A nanobody against a Bacillaceae helix-turn-helix protein

The surface covered by the nanobody comprised helical stretches from both ends of a Bacillaceae helix-turn-helix protein, their adjoining loops and a short strand. It was rich in acidic side chains, with aromatic rings set among them.

Target sequence: MKDVNVILINLDFLKAYLKDKDISQSQFADKVGVTQTTVNRIMNGKRNPGGKFIAGVLRSFNDLSFDEVFYYDKALSTE

Starting nanobody: QVQLVESGGGLVQAGGSLRLSCAASGSGVGDLSWGWYRQAPGKQRDFLAVITRGDRELYADSVKGRFTISRDNAKNTAYLQMNSLKVEDTAVYYCAASLGWSEYFKYWGQGTQVTVSS

The two are predicted to dock like this:
Amino acid sequence: MKDVNVILINLDFLKAYLKDKDISQSQFADKVGVTQTTVNRIMNGKRNPGGKFIAGVLRSFNDLSFDEVFYYDKALSTE
Amino acid sequence: QVQLVESGGGLVQAGGSLRLSCAASGSGVGDLSWGWYRQAPGKQRDFLAVITRGDRELYADSVKGRFTISRDNAKNTAYLQMNSLKVEDTAVYYCAASLGWSEYFKYWGQGTQVTVSS
Repeated sequence: MKDVNVILINLDFLKAYLKDKDISQSQFADKVGVTQTTVNRIMNGKRNPGGKFIAGVLRSFNDLSFDEVFYYDKALSTE
Repeated sequence: QVQLVESGGGLVQAGGSLRLSCAASGSGVGDLSWGWYRQAPGKQRDFLAVITRGDRELYADSVKGRFTISRDNAKNTAYLQMNSLKVEDTAVYYCAASLGWSEYFKYWGQGTQVTVSS
């Protein structure tokens, strides 16, 4: 059995951050460089963030750190 | 390995104030991120506030301006100062904590009842 680290989002934090900054999902998608559909799926827990999303958030919001928005979680995988 | 115990709940008149405390014990409790949540009967648990290891504070709109999260690292304790309480603030209040980067809000208290009477 192989442990696989999965990067997840602190959705409560991210939603509160965007509301505090008065940033819409559309504006957020534009800043991060992903589609609004991607943002919507991620914000509703339907999709995990990919590397483009993660890099985009940290590049575009330089007051945020990785451990504020994201966390590692172990997932079991069968190979 | 981390245990959280809330205290400070009780009965309070609308417009009043309460301060909730959450004490952490166990190994590895030195640098926690903290959250406060509440759950009224028959409702989903609601996010209220978070304080990160970097001291960023964020609040849900429903409590912004009325509630303040804080912590005392020397005591491994987080606080929720609740002012201008309303009847709709009646709920069981839970603290939550995260240790490091590997698990978001793994540890939860048992809850403390807050009842706001008109």

Nothing was tested at the bench: all structures and all effects on binding were computed. Residues are numbered sequentially along each chain, without an antibody numbering scheme, and belong to the nanobody unless labelled as the target's.

At the outset, CDR2 lay against the target's helices, CDR3 met its strand, and framework residues reached target Asp12, Lys19 and Asp20. Each variant was made from, and compared with, the best design so far, called the reference.

1. Leu58Val/Tyr104Phe was classified as reducing predicted affinity. Leu58 in CDR2 had rested on target Phe13, Ala16, Tyr17 and Asp20, while Tyr104 in CDR3 had lain against target Asn10 and Tyr71, hydrogen-bonding to the former. The variant could not be placed reliably. Valine's shorter reach or the missing hydroxyl may have been responsible.

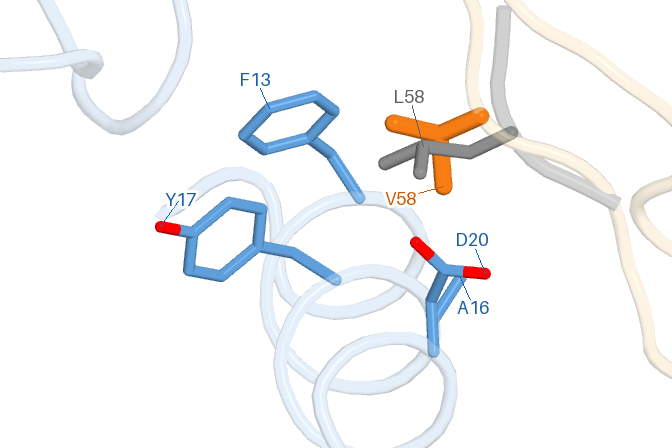
Leu58Val beside target Phe13, Ala16, Tyr17 and Asp20, with the old side chain gray, the new one orange and target residues blue. In every panel, a dashed line is a polar contact in that particular model; only those that persist from model to model count as bonds in the text.

2. For Val50His/Arg56Tyr, the computed call was much worse, and no dependable binding arrangement emerged. Within CDR2, Val50 had only grazed target Phe13. Arg56 had packed on that ring, formed salt bridges with target Asp63 and Glu68, and hydrogen-bonded to the backbone of the former. Uncharged tyrosine could not supply those salt bridges, a likely part of the cost.

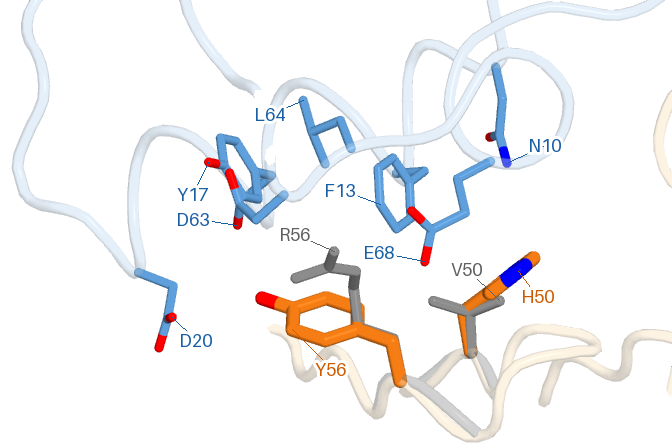
Val50His/Arg56Tyr overlaid on the earlier pose, near target Phe13, Asp63 and Glu68.

3. Leu58Phe/Glu103Asp had far lower predicted affinity than the reference. Glu103 in CDR3 had merely brushed target Tyr71 and Tyr72, whereas Leu58 had been well seated on the helix. A rigid ring may have fitted that seat poorly, but the variant's position was too uncertain to tell.

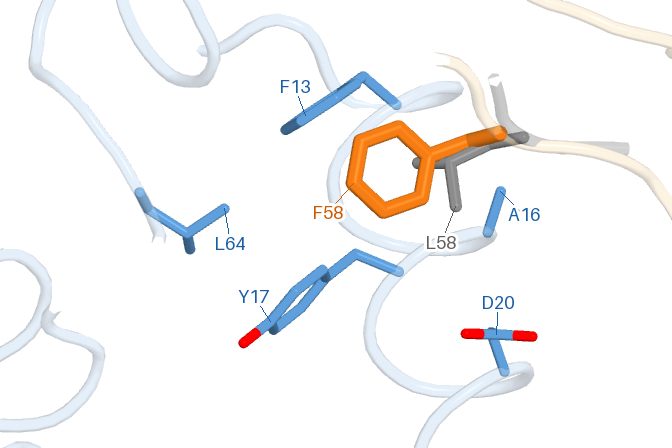
Leu58Phe with target Phe13, Ala16, Tyr17 and Asp20.

4. With Trp101Ser/Tyr104Leu, modelled engagement of the target was greatly reduced, and the pose was unresolved. Trp101 in CDR3 had covered target Asp67 and Tyr72 and made a backbone-to-backbone hydrogen bond with the latter. Removing both rings probably stripped away much of the loop's packing surface.

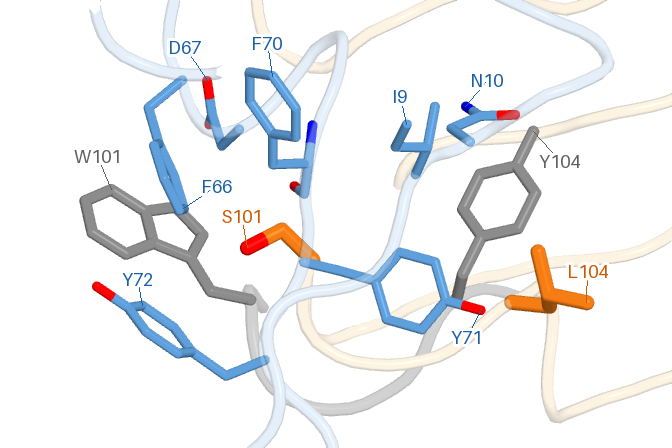
Trp101Ser/Tyr104Leu overlaid on the earlier pose, near target Asn10, Asp67, Tyr71 and Tyr72.

5. Trp101Tyr/Ser102Tyr, modelled against the target, showed a gain in affinity. Tyr101 kept the tryptophan's contacts, including the backbone bond, and also reached target Phe66. Tyr102 packed against target Tyr72, which serine had scarcely met. Broader aromatic packing plausibly explained the gain, though neither substitution could be credited alone. This variant became the reference.

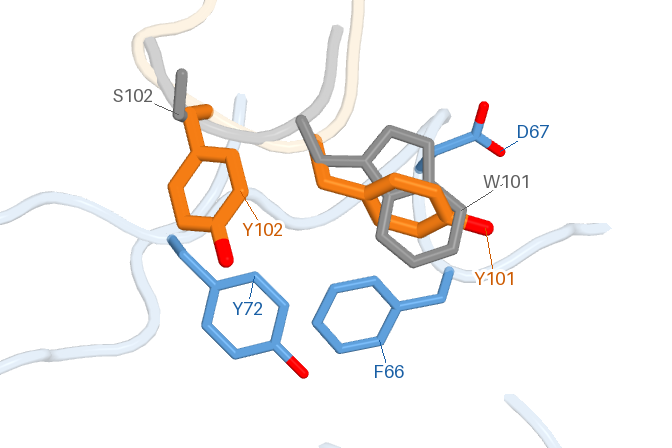
Trp101Tyr/Ser102Tyr with target Phe66, Asp67 and Tyr72.

6. The predicted effect of Thr52Arg/Tyr104Ile was strongly unfavorable for binding, with no trustworthy placement. Thr52 in CDR2 had fitted against target Phe13 and Glu68 and hydrogen-bonded to the glutamate. Arginine offered a complementary charge but may have been too long for this site, while isoleucine lacked both the ring and the hydroxyl of Tyr104.

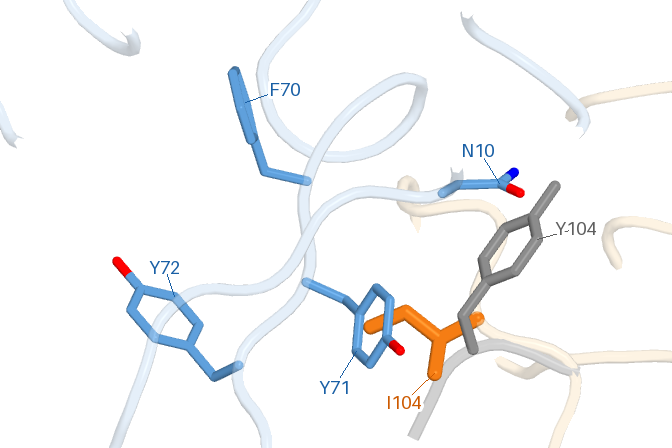
Tyr104Ile overlaid on the earlier pose, near target Asn10 and Tyr71.

7. Leu58Ile/Tyr59Thr was classed as affinity-reducing in the prediction. Ile58 still met target Phe13, Ala16 and Tyr17 but no longer Asp20, and Thr59 gave up the tyrosine's faint contact with target Ala16. The salt bridge between framework Asp61 and target Lys19 also disappeared, suggesting that this edge of the interface had loosened.

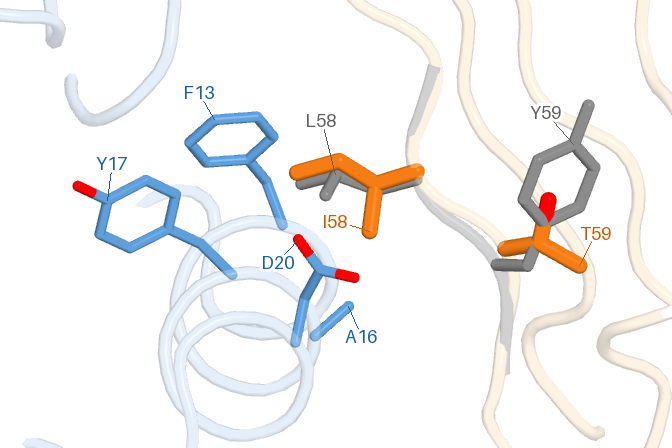
Leu58Ile/Tyr59Thr with target Phe13, Ala16, Tyr17 and Asp20.

8. For Arg53Leu/Tyr104Phe, the predicted call was worse. Arg53 in CDR2 had formed a salt bridge with target Asp67, whereas leucine made no lasting contact. Phe104 still lay on target Asn10 and Tyr71 but could not hydrogen-bond to the asparagine. Either polar loss could have accounted for the decline.

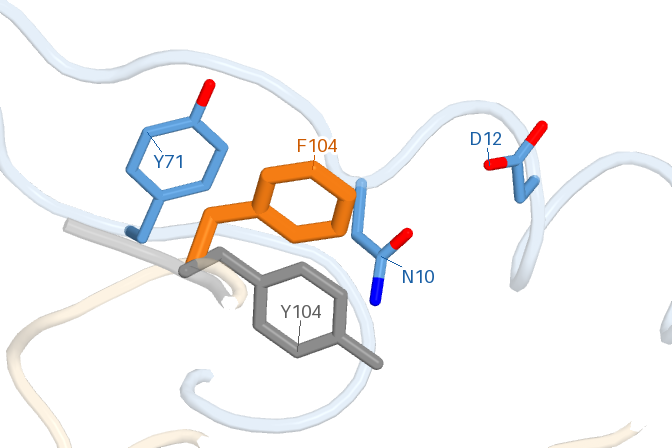
Tyr104Phe with target Asn10, Asp12 and Tyr71.

9. Arg56Lys/Tyr101Ile had much lower computed affinity than the reference and could not be positioned with confidence. Lysine preserved the charge that had faced target Asp63 and Glu68, though with fewer hydrogen-bond donors. Isoleucine removed the ring that had spanned target Phe66, Asp67 and Tyr72, perhaps the more disruptive change.

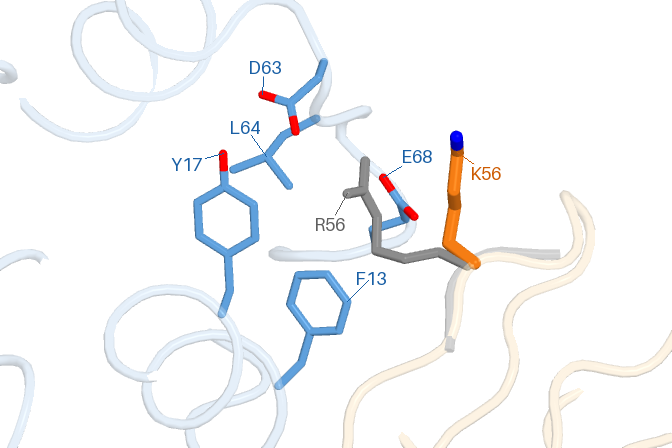
Arg56Lys overlaid on the earlier pose, near target Phe13, Asp63 and Glu68.

10. With Thr52Tyr/Arg56Lys, predicted engagement fell far below that of the reference, and the binding geometry was uncertain. Both original residues had contacted target Phe13 and Glu68. A bulky tyrosine in place of the compact threonine may have crowded this shared site.

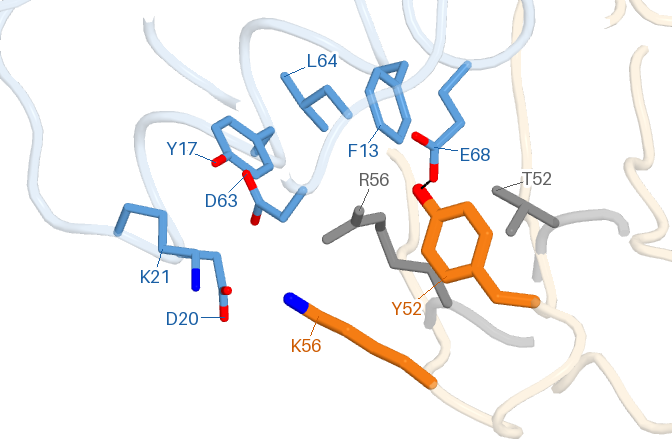
Thr52Tyr/Arg56Lys with target Phe13, Asp63 and Glu68.

11. Arg56Val/Tyr104Ile showed a large loss in modelled affinity, leaving no credible pose. Valine had neither the length nor the charge to pair with target Asp63 and Glu68, and isoleucine could not hydrogen-bond to target Asn10. Both loops were probably weakened at once.

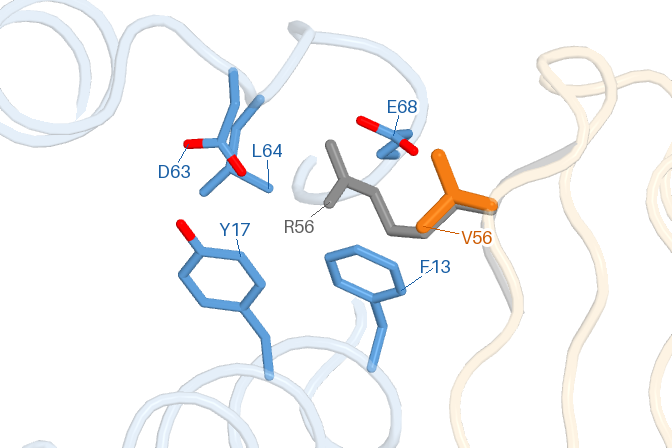
Arg56Val overlaid on the earlier pose, near target Phe13, Asp63 and Glu68.

12. The computed effect of Thr52Ile/Tyr101Ser was highly unfavorable for binding, and placement was again unreliable. Isoleucine kept threonine's branching but lacked a hydroxyl for target Glu68. Serine could in principle retain the backbone bond to target Tyr72, but hardly the ring's packing.

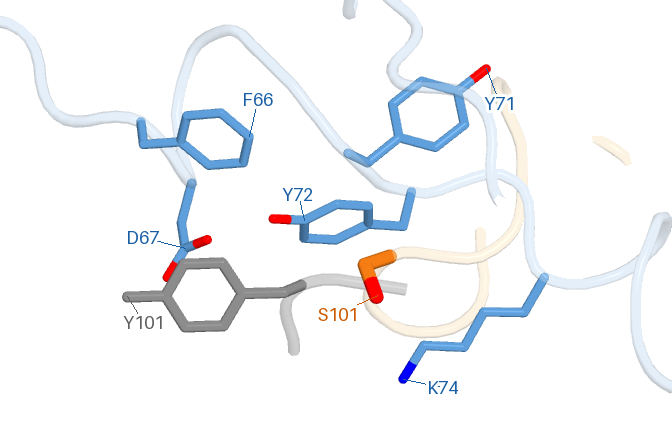
Tyr101Ser with target Phe66, Asp67 and Tyr72.

13. Gly54Arg/Phe105Trp was classified as enhancing predicted affinity. Neither original residue had held a persistent contact. Arg54 in CDR2 now lay against target Ser65 and Glu68, while Trp105 in CDR3 only skimmed target Asn10. Tyr104 also gained a hydrogen bond to the backbone of target Glu68. Positive charge beside the acidic patch may have helped, but the substitutions were not tested separately. Both were carried forward in the new reference.

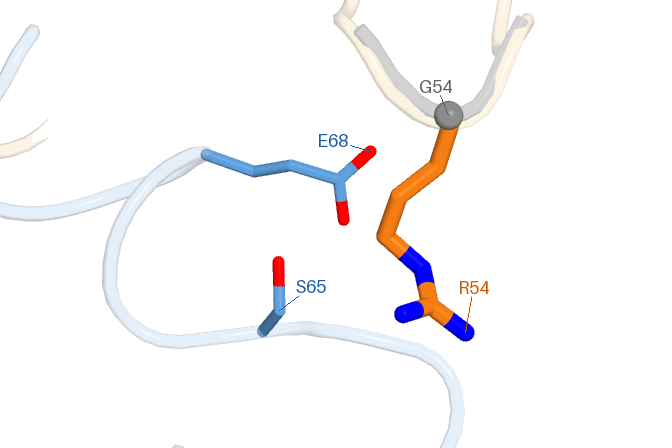
Gly54Arg with target Ser65 and Glu68.

14. For Arg56Lys/Lys106Arg, the computed call was no appreciable difference. Lys56 kept the salt bridge to target Asp63 and packed on target Phe13 and Leu64, but lost the backbone hydrogen bond and the links to target Glu68. Position 106 in CDR3 made no regular contact with either side chain. Val50 settled onto target Phe13, while Phe47 left target Ala16 and Arg54 left target Glu68. Lysine thus seemed tolerable here, hinting that its partner substitutions had driven the earlier losses. The reference was unchanged.

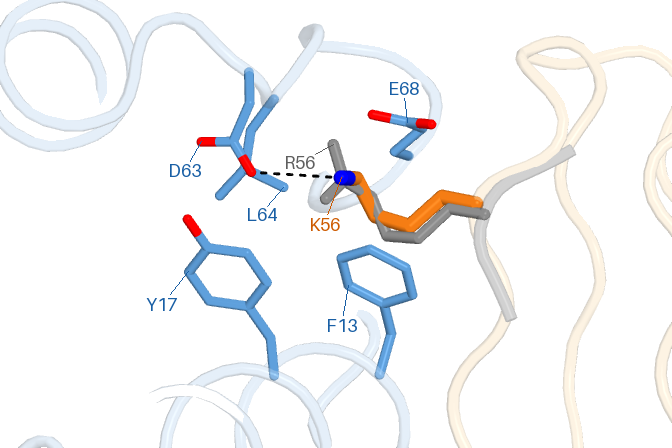
Arg56Lys with target Phe13, Asp63, Leu64 and Glu68.

15. Glu57Ile/Glu103Arg had higher predicted affinity than the reference and replaced it. Position 57 in CDR2 had no stable contact before or after. Arg103 kept the backbone bond to target Tyr72 that Glu103 had by then formed, but lost its packing on target Lys74, and Phe47 lost contact with target Ala16. These contacts did not explain the gain. Shedding negative charge near an acidic surface was one possible cause.

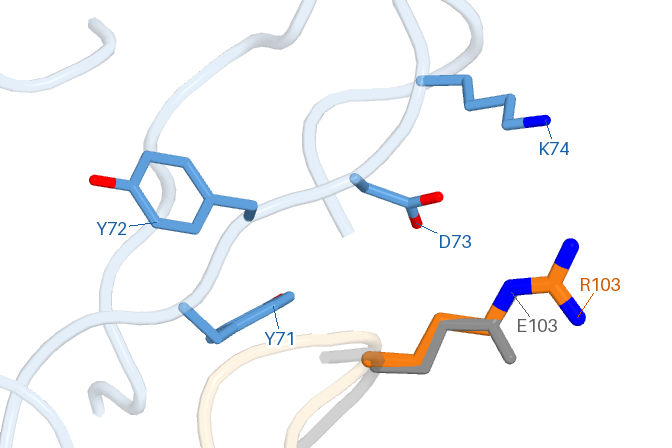
Glu103Arg with target Tyr71, Tyr72, Asp73 and Lys74.

16. With Arg54Phe/Arg103Tyr, modelled engagement was reduced relative to the reference. Arg54 had by now acquired a hydrogen bond to target Ser65 and a salt bridge with target Asp67, and phenylalanine offered only packing there. Tyr103 retained the backbone bond and added packing on target Asp73 and Lys74, while Tyr104 regained its bond to target Asn10. These additions apparently failed to offset the lost charge and polar contacts.

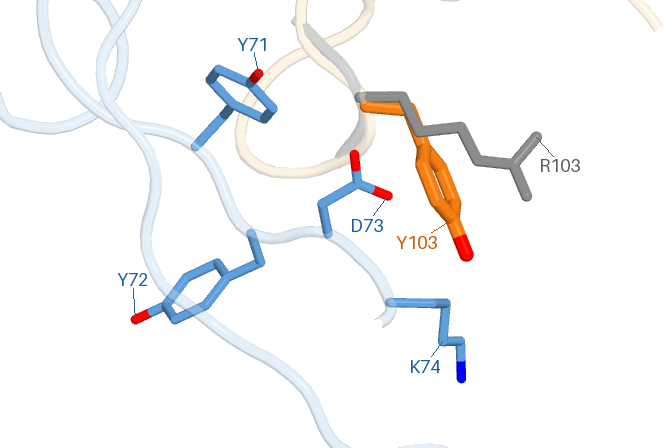
Arg103Tyr with target Tyr71, Tyr72, Asp73 and Lys74.

17. Val50Tyr/Tyr104Trp showed a steep loss in computed affinity. Tyr50 packed on target Phe13 more fully than valine had. Trp104, however, touched only target Asn10, giving up the tyrosine's packing on target Glu68 and Tyr71 and its bond to the glutamate's backbone. A larger ring was seemingly no substitute for a well-fitted one.

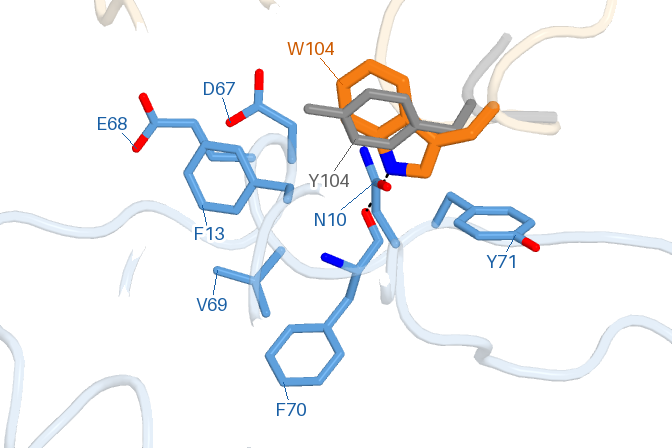
Tyr104Trp with target Asn10, Glu68 and Tyr71.

18. The predicted effect of Tyr59Lys/Tyr104Ser was very unfavorable for binding. Lys59 lost the marginal contact with target Ala16. Ser104 hydrogen-bonded to target Asn10 and touched target Tyr71, but no longer reached target Glu68. This suggested that a hydroxyl was insufficient without the ring that extended it.

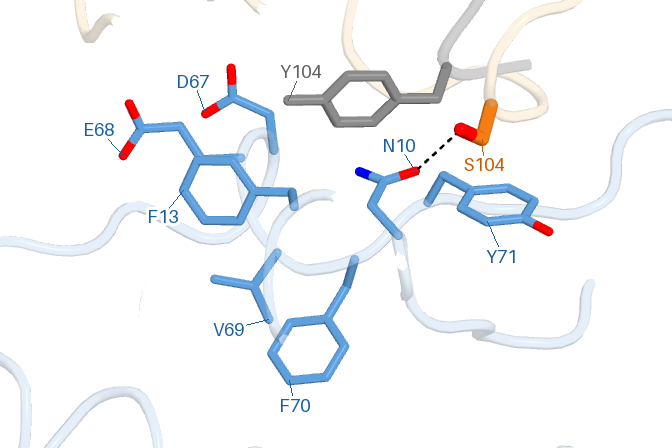
Tyr104Ser with target Asn10, Glu68 and Tyr71.

19. Leu58Phe/Arg103Val was classed as sharply reducing predicted affinity, and its pose remained undetermined. Arg103 had bonded to target Tyr72 through its backbone, which valine could also do in principle. Phenylalanine had now accompanied a large loss with different partners, pointing to poor fit on the target helix, although the lost charge could have contributed.

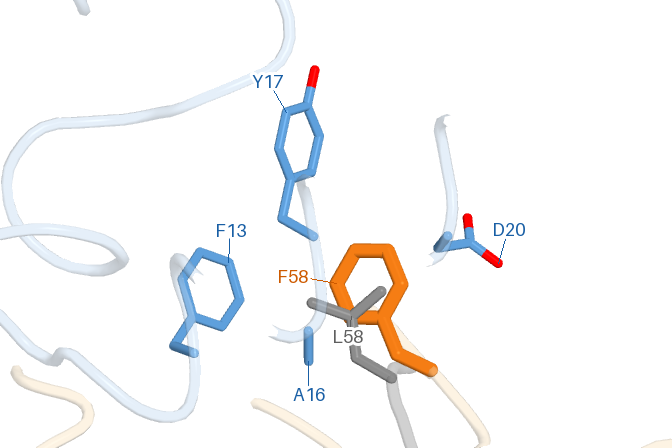
Leu58Phe with target Phe13, Ala16, Tyr17 and Asp20.

The best design overall came from variant 15 and carried Gly54Arg/Glu57Ile/Trp101Tyr/Ser102Tyr/Glu103Arg/Phe105Trp. Its predicted binding was far better than that of the start, and its interface was modelled with confidence.

Final nanobody: QVQLVESGGGLVQAGGSLRLSCAASGSGVGDLSWGWYRQAPGKQRDFLAVITRRDRILYADSVKGRFTISRDNAKNTAYLQMNSLKVEDTAVYYCAASLGYYRYWKYWGQGTQVTVSS

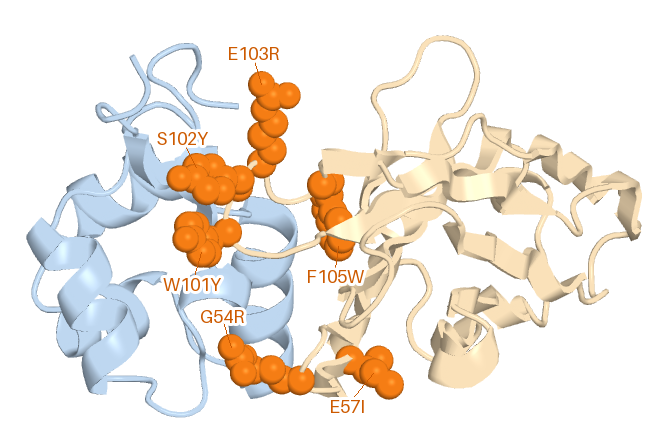
The final complex, with the target pale blue, the nanobody pale orange and side chains differing from the start as orange spheres.

The predictions favored positive charge facing target Asp63, Asp67 and Glu68, supplied by Arg53, Arg54 and Arg56, with lysine apparently tolerable at 56. Beside these they favored the small hydrogen-bonding Thr52 and, on the helix bearing target Phe13, the aliphatic Leu58. In CDR3 they favored tyrosines at 101 and 102 against target Tyr72, backbone pairing from 101 and 103 to that same residue, and both ring and hydroxyl at 104. Framework Tyr37 and Phe47 met target Asp12, while Asp61 and Lys64 paired with target Lys19 and Asp20, but these positions were never varied.

Because substitutions always came in pairs, the cautions for single positions remained inferences. The predictions argued against enlarging 50 or 52, removing positive charge from 53, 54 or 56, losing the ring at 101, and any of the replacements tried for Leu58, Tyr59 or Tyr104.